The binding site on ferrous iron transport protein A from Alphaproteobacteria posed a mixed chemical problem. Hydrophobic side chains and glycine-containing loops lay among positively charged residues, so a binder had to cover a partly nonpolar surface while accommodating charges and backbone groups. Every complex described here was modelled, and every outcome was predicted from those models rather than measured.

Target sequence: MTMDVSLQDMKPGDSARVVGFAKGERDYRQRLLAMGLTPGAEFSVTRVAPMGDPVEITVRNFTLTLRKAEAAILRAKRT

Starting minibinder, 74 residues: DDDTLRELRAALRAAQRRFERNKGRLSPGDVRFFEGFLENYEAALDYIRDDEDVDDFRFILAVFLERLRRALAQ

Predicted structure:
């Protein structure tokens, strides 16, 4: 029923939960995991640059800035 | 696959115990930092489906322990 969303299609104020990552993008995946974006983690979008890149999100206690390539591999569901 | 999940849960608990034993040596900011990650890792166990997920979980635990080691070495 609820479709996965690309972070690039979200707007400030939206929140979502990480459900996984695109296959085969090990380096990007490990970087996101190390930053705290693990499956099950909830985040919210706080800022989106005019061209949609970069995207600023908040995860628990801290803010992360994601470039287009990183945002593209993240699979999430709106919450 | 049950043995693998049991092993990962045990590894998470070991990391939690190591953090708890040493948290008195950490700044309040570091304590909040590590506690946040442990909460996320507990949730992540429910999302393990395949070998890639297992590898990812082992990776985040290794990162956690290295960060803890570095914080304690200061």
């Amino acid at each position: 029923m609820t479709m996965d969303v690309s972070l690039q299609d979200m707007k400030p104020g939206d929140s979502a939960r990480v459900v996984g990552f695109a296959k085969g993008e090990r380096d990007y995946r490990q970087r996101l995991l190390a930053m705290g974006l693990t499956p099950g983690a909830e985040f919210s979008v706080t800022r989106v640059a005019p061209m949609g890149d970069p995207v600023e999100i908040t995860v628990r206690n801290f803010t992360l800035t994601l470039r287009k390539a990183e945002a593209a591999i993240l699979r999430a569901k709106r919450t | 696959d049950d043995d693998t999940l049991r092993e990962l849960r045990a590894a998470l608990r070991a990391a939690q115990r190591r953090f708890e034993r040493n948290k008195g040596r950490l700044s309040p900011g570091d304590v909040r930092f590590f506690e946040g990650f442990l909460e996320n890792y507990e949730a992540a166990l429910d999302y393990i489906r395949d070998d890639e997920d297992v590898d990812d979980f082992r990776f985040i635990l290794a990162v956690f322990l290295e960060r803890l080691r570095r914080a304690l070495a200061q």

The binder initially engaged through its second and third helices. On helix 2, Phe37 lay against target Met35, Gly36 and Phe62, while Glu39 paired with target Arg60. On helix 3, Glu52 and Asp56 formed salt bridges to target Arg29, and Phe59 and Ile60 covered target Leu33. Each variant carried binder mutations and was compared with the template, meaning the best design up to that point.

## Variant 1: position 40

Mutating asparagine 40 to leucine made the modelled interaction stronger. From helix 2, the asparagine had hydrogen-bonded to target Arg60 and the backbone of target Gly36. Leucine instead nestled against both and reached target Ala41. Glycine, alanine and the aliphatic stem of arginine offer nonpolar surface, which probably suited a hydrocarbon better than an amide. This variant became the template.

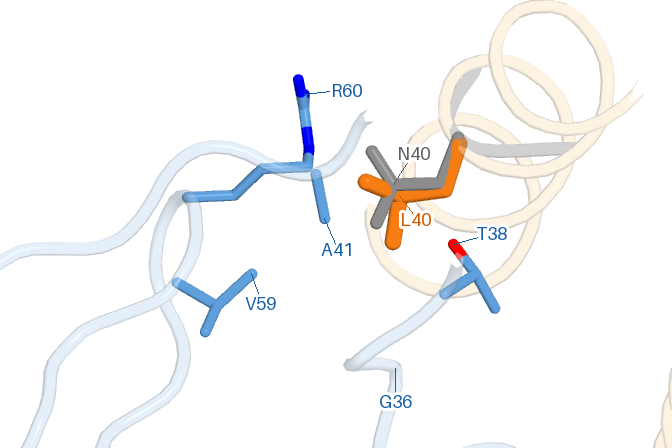
Asparagine 40 (gray) to leucine (orange), with target Gly36, Thr38, Ala41, Val59 and Arg60 in blue. These views use one predicted model apiece and draw its polar contacts as dashes; a bond that most other predictions lack is treated as absent in the text.

## Variant 2: position 43

Changing alanine 43 to methionine left the prediction about level. The helix 2 alanine had only grazed target Pro39, whereas methionine rested on target Gly40. The longer reach brought no evident benefit, and the template stayed.

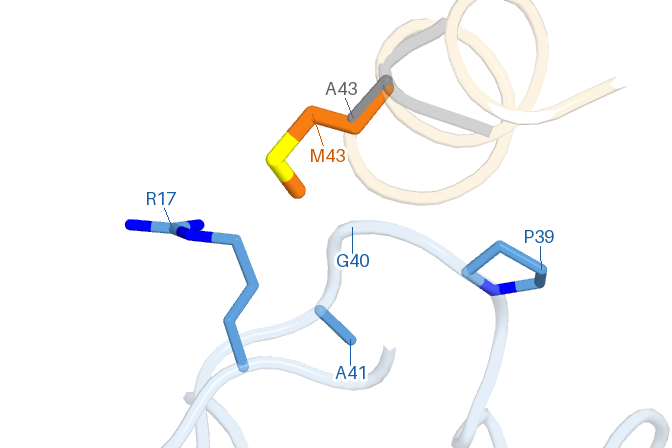
Alanine 43 to methionine, near target Arg17, Pro39, Gly40 and Ala41.

## Variant 3: position 52

Glutamate 52 to leucine, in helix 3, gave a far poorer predicted binder and was discarded. Glutamate had formed salt bridges with target Lys23 and Arg29; leucine lay against target Pro39 instead. Binder Asp50 also lost its bridge to target Lys23, and binder Ile60 left target Thr38. Replacing an acid with hydrocarbon beside a basic patch probably unsettled this end of the interface.

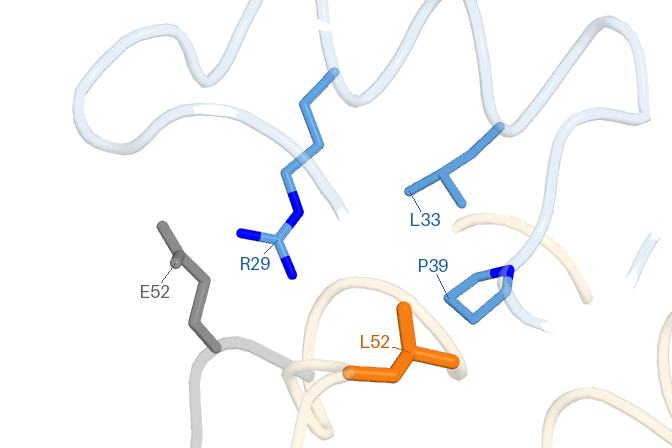
Glutamate 52 to leucine, with the old binder overlaid on the new pose, beside target Arg29, Leu33 and Pro39.

## Variant 4: positions 32, 33 and 43

Three helix 2 mutations, arginine 32 to alanine, phenylalanine 33 to arginine and alanine 43 to arginine, together outperformed the template in silico. Position 32 made no lasting contact in either form. Binder Arg33 retained the phenylalanine's contact with target Phe62, and binder Arg43 reached target Gly40, although binder Phe37 left target Met35. The gain could not be assigned to any one mutation, and all three were carried forward.

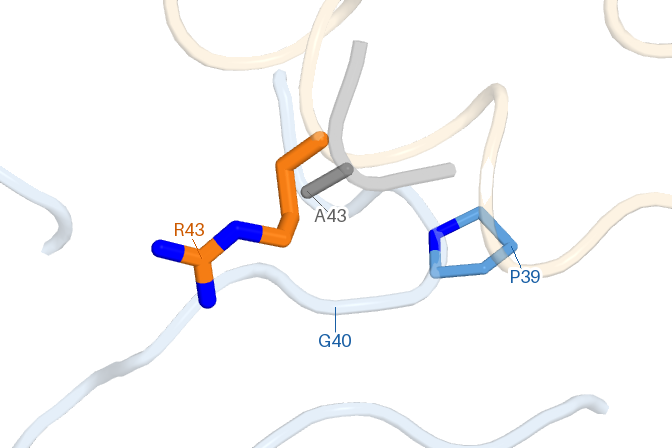
Alanine 43 to arginine, beside target Pro39 and Gly40.

## Variant 5: position 47

Tyrosine 47 to asparagine was roughly equivalent by the score, so tyrosine stayed. Its ring, on helix 2, had covered target Pro39 and Gly40, while the smaller amide kept only Pro39. Binder Asp56 fitted less closely against target Arg29, but binder Arg49 gained a hydrogen bond to the backbone of target Val19, perhaps compensating.

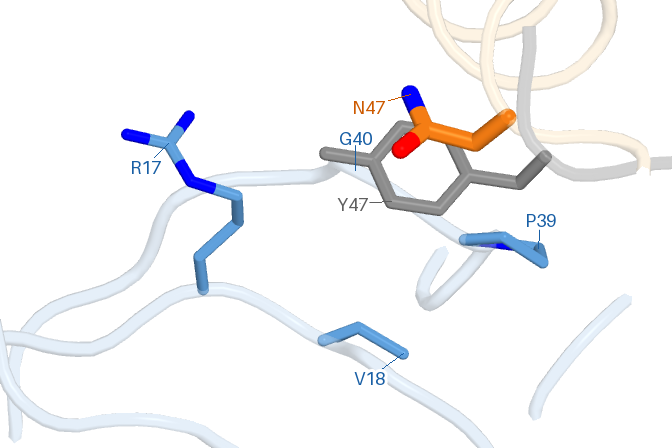
Tyrosine 47 to asparagine, with target Arg17, Val18, Pro39 and Gly40.

## Variant 6: positions 43, 47 and 63

Combining arginine 43 to isoleucine, tyrosine 47 to glutamate and valine 63 to serine made little difference in silico. Isoleucine maintained contact with target Gly40, glutamate kept only target Pro39, and serine, like valine, merely brushed target Ala34. Binder Phe37 and Leu40 picked up target Met35 and Phe62 respectively, while binder Asp56 loosened against target Arg29. These shifts may have cancelled, and the template stood.

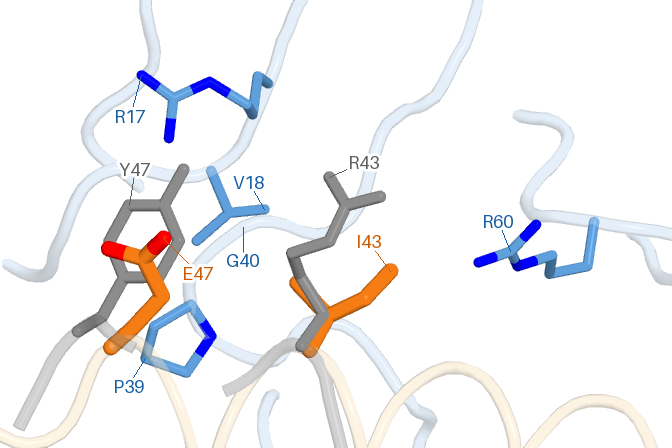
Tyrosine 47 to glutamate and arginine 43 to isoleucine, near target Arg17, Pro39, Gly40 and Arg60.

## Variant 7: positions 33, 41 and 43

With arginine 33 to histidine, tyrosine 41 to serine and arginine 43 to serine, the modelled interaction got weaker. The shorter side chains gave up target Phe62, Thr38 and Gly40 respectively, and binder Phe37 lost target Gly36. Thinning so much of helix 2's face probably left too little surface in contact, though no single mutation was isolated. None was kept.

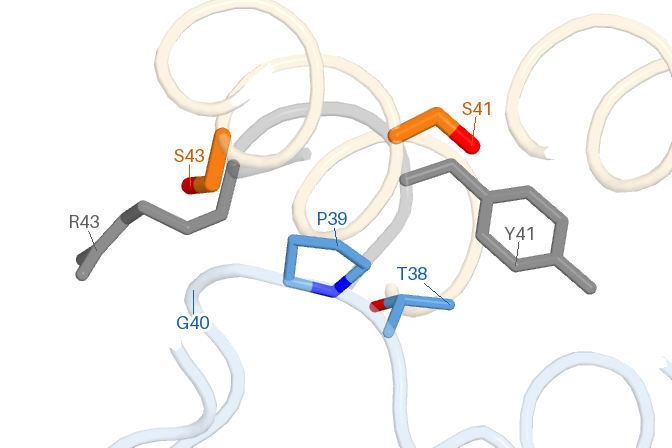
Arginine 43 to serine and tyrosine 41 to serine, facing target Thr38, Pro39 and Gly40.

## Variant 8: position 52

Glutamate 52 to valine underperformed in silico and was dropped. The salt bridges to target Lys23 and Arg29 disappeared, valine found no stable partner, and binder Phe59 came away from target Leu33. As with leucine, a nonpolar side chain seemed ill suited to this positively charged neighbourhood.

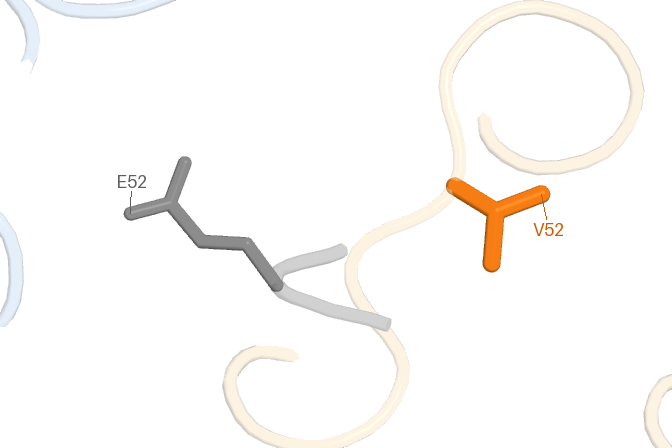
Glutamate 52 to valine, with the old binder overlaid on the new pose and no target residue near enough to draw.

## Variant 9: positions 47, 52 and 67

Tyrosine 47 to threonine, glutamate 52 to aspartate and arginine 67 to phenylalanine were together far inferior by the score. Threonine held target Pro39 but not Gly40, and the shorter aspartate made neither of glutamate's salt bridges. Phenylalanine, on helix 3, only skimmed target Ala34 and could not replace arginine's hydrogen bond to that backbone. Any of these losses might have contributed, and the template was retained.

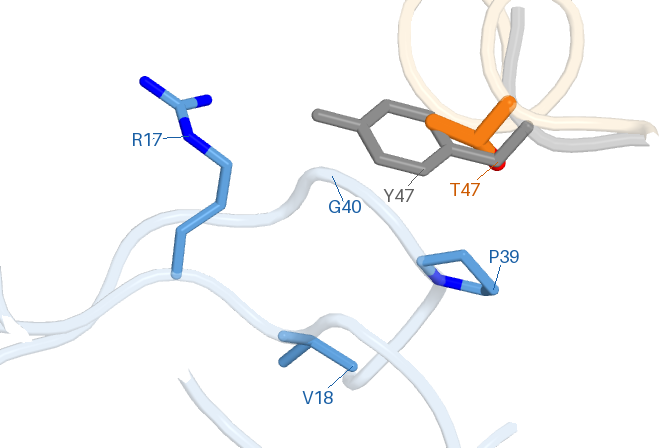
Tyrosine 47 to threonine, beside target Arg17, Val18, Pro39 and Gly40.

## Variant 10: position 43

Exchanging arginine 43 to lysine produced a comparable predicted binder. Both side chains lay against target Gly40, and lysine placed its positive charge near target Arg17 without an evident net penalty. The template kept arginine.

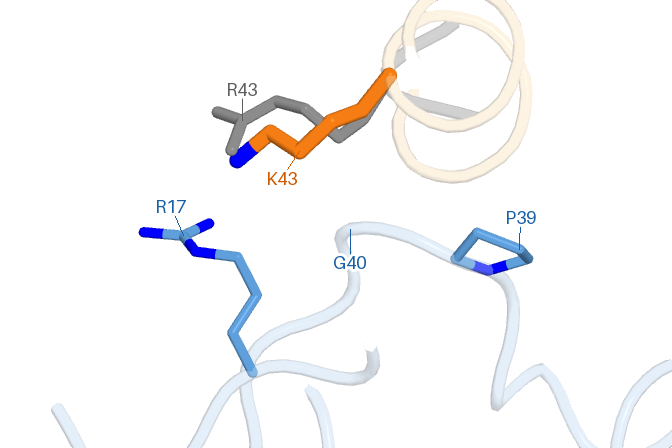
Arginine 43 to lysine, near target Arg17, Pro39 and Gly40.

## Variant 11: positions 31, 37 and 63

Valine 31 to alanine, phenylalanine 37 to leucine and valine 63 to serine left the modelled interaction much as it was. Position 31 remained unengaged and position 63 marginal, while leucine only lightly touched target Gly36 and Phe62, where the ring had sat. Binder Phe59 and Ile60 lost target Leu33 and Thr38 respectively. In possible compensation, binder Leu40 reached target Phe62 and made a backbone hydrogen bond to target Thr38, and binder Tyr41 hydrogen-bonded to the backbone of target Ala34. Nothing was carried forward.

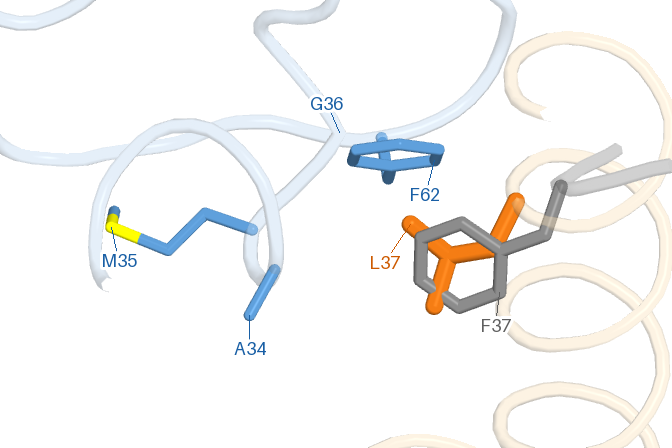
Phenylalanine 37 to leucine, with target Ala34, Met35, Gly36 and Phe62.

## Variant 12: positions 52, 59 and 60

In helix 3, glutamate 52 to aspartate, phenylalanine 59 to methionine and isoleucine 60 to leucine roughly matched the template in silico and were not adopted. Methionine preserved contact with target Gln30 and Leu33, and leucine kept target Leu33 but not Thr38. Binder Asp56 gained a hydrogen bond to target Gln30, while binder Phe37 lost target Gly36. Aspartate again made no salt bridges, so these were dispensable here, with the negative charge retained. That cast suspicion, without proof, on the loss of binder Arg67 in variant 9.

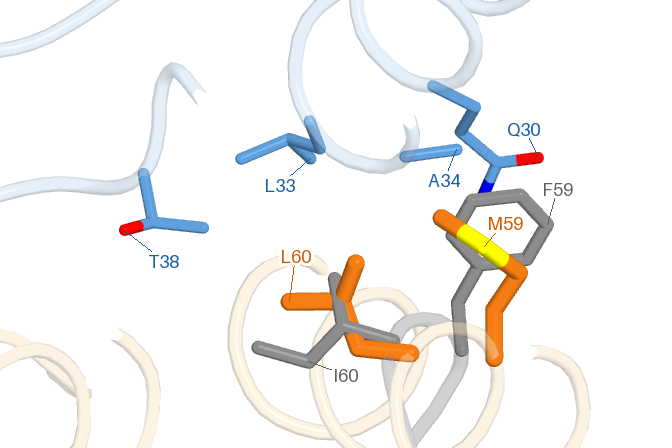
Phenylalanine 59 to methionine and isoleucine 60 to leucine, facing target Gln30, Leu33, Ala34 and Thr38.

## Variant 13: position 51

The mutation aspartate 51 to glutamate was neutral by the score. Neither acid engaged the target consistently from this helix 3 position, so an extra methylene presumably had little to offer. The template was unchanged.

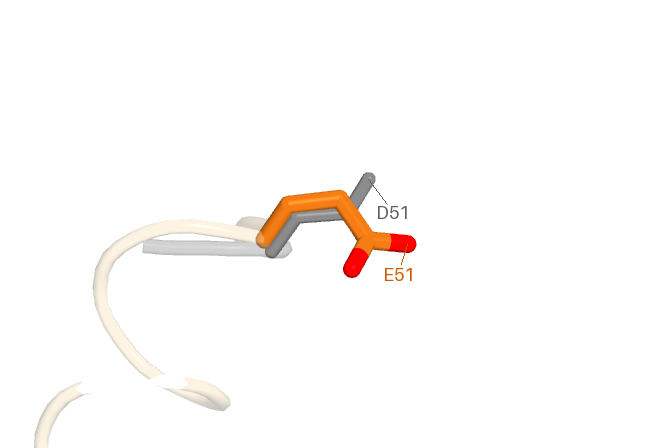
Aspartate 51 to glutamate, with no target residue near enough to draw.

## Variant 14: position 33

Arginine 33 to glutamine gave neither a better nor a poorer predicted binder. Glutamine relinquished the contact with target Phe62, suggesting that this contact contributed little on its own. Arginine remained in the template.

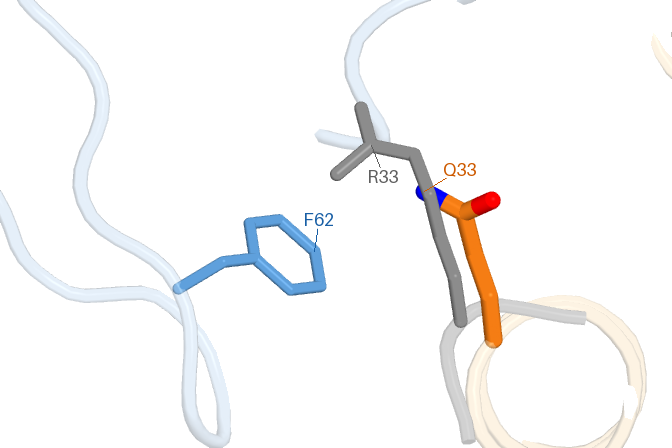
Arginine 33 to glutamine, near target Phe62.

## Variant 15: positions 32, 56 and 59

After alanine 32 to leucine, aspartate 56 to leucine and phenylalanine 59 to isoleucine, the modelled interaction became far weaker, and the set was rejected. The binder could not be placed reliably, so its new contacts were unknown. Previously, binder Asp56 had paired with target Arg29 and, alongside binder Phe59, covered target Leu33. Altering both may have undermined helix 3's hold, although an effect from position 32 could not be excluded.

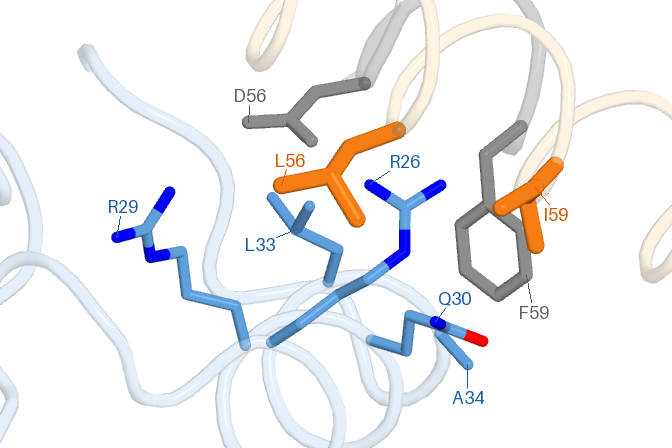
Aspartate 56 to leucine and phenylalanine 59 to isoleucine, with target Arg26, Arg29, Gln30, Leu33 and Ala34.

## Variant 16: position 59

Phenylalanine 59 to threonine proved inferior by the score and was not kept. Threonine still met target Gln30 but no longer reached target Leu33, and binder Ile60 lost target Thr38. A new hydrogen bond from binder Asp56 to target Gln30 did not make up the difference. Given methionine's tolerance in variant 12, this position probably needed nonpolar reach more than an aromatic ring.

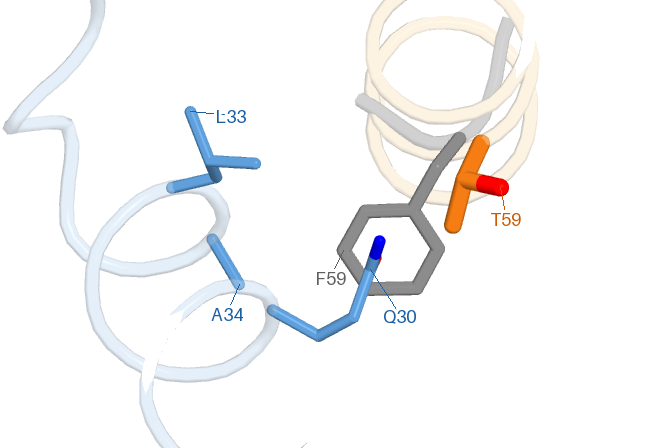
Phenylalanine 59 to threonine, beside target Gln30, Leu33 and Ala34.

## Variant 17: position 36

Glycine 36 to glutamate, in helix 2, performed about like the template in silico. Glycine had scarcely met target Arg60, whereas glutamate lay against target Arg60 and Phe62 and hydrogen-bonded to target Asn61. The cost of restraining and partly desolvating a charged side chain may have offset those gains. Glycine stayed.

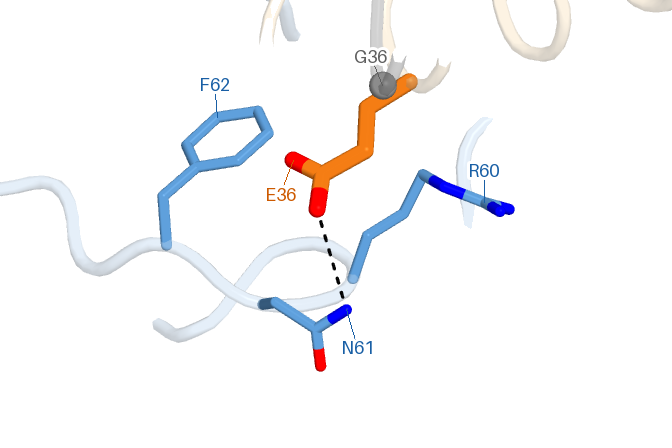
Glycine 36 to glutamate, with target Arg60, Asn61 and Phe62.

## Variant 18: position 37

Mutating phenylalanine 37 to valine hardly altered the modelled interaction, and the template stood. Valine retained target Phe62 but lost target Gly36. The backbones of binder Ala32 and Leu40 gained hydrogen bonds to target Asn61 and Thr38 respectively, and Leu40 also reached target Phe62. Meanwhile, helix 3 loosened against target Arg29, Leu33 and Thr38, suggesting a trade of contacts between the two helices.

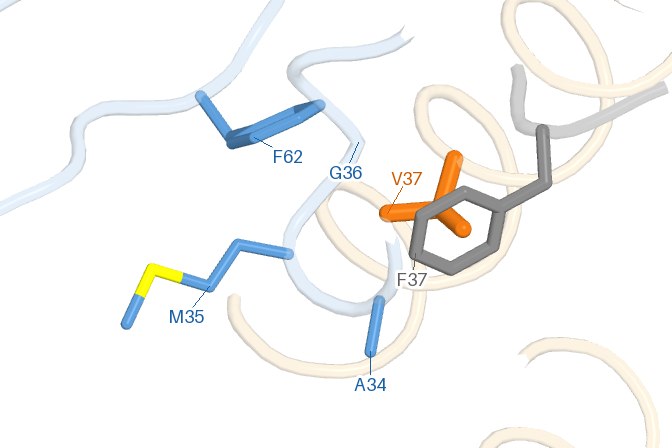
Phenylalanine 37 to valine, near target Ala34, Met35, Gly36 and Phe62.

## Variant 19: position 36

Glycine 36 to alanine yielded a better predicted binder, which became the template. Where glycine had only grazed target Arg60, the methyl group settled against target Arg60 and Phe62, and binder Phe37 regained target Met35. Alanine probably filled a small gap without glutamate's desolvation cost, and it may also have steadied the helix.

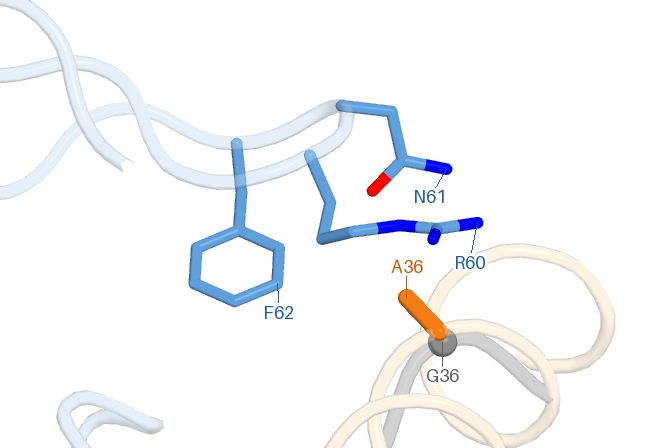
Glycine 36 to alanine, with target Arg60, Asn61 and Phe62.

## The resulting design

Variant 19 was the best overall and a far better predicted binder than the start. It differed from that design by Ala32, Arg33, Ala36, Leu40 and Arg43, all in helix 2.

Final sequence: DDDTLRELRAALRAAQRRFERNKGRLSPGDVARFEAFLELYERALDYIRDDEDVDDFRFILAVFLERLRRALAQ

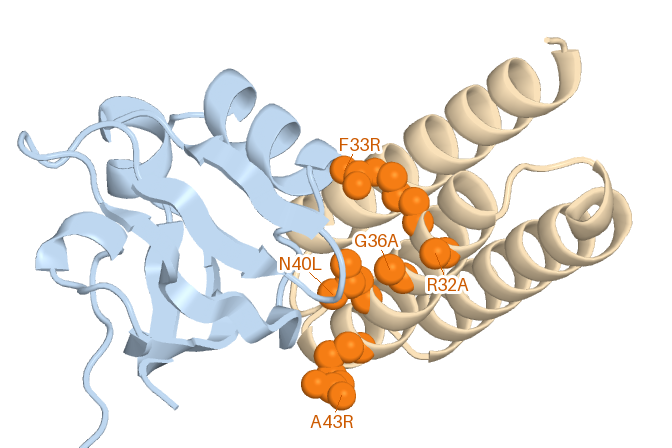
The whole final complex, with the target pale blue, the binder pale orange and side chains that differ from the start as orange spheres.

## What the target wanted

On binder helix 2, the predictions favored nonpolar side chains sized to the target surface: leucine at 40, against target Gly36, Ala41, Val59 and Arg60, and alanine at 36, beside target Arg60 and Phe62. Binder Glu39 paired with target Arg60 and binder Tyr41 covered target Thr38, though neither was tested alone. Binder position 37 accepted smaller hydrophobic residues, and 33, 43 and 47 tolerated varied chemistry.

On helix 3, the predictions favored an acid at 52 near target Arg29 and a long nonpolar side chain at 59 over target Leu33, with binder Ile60 alongside. Combined mutations also argued for retaining binder Asp56 for its salt bridge and binder Arg67 for its hydrogen bond to the target backbone. The changes to avoid, by these predictions, were hydrophobic replacements for the acids facing target Arg29, a short polar residue at 59, and trimming several helix 2 contacts at once.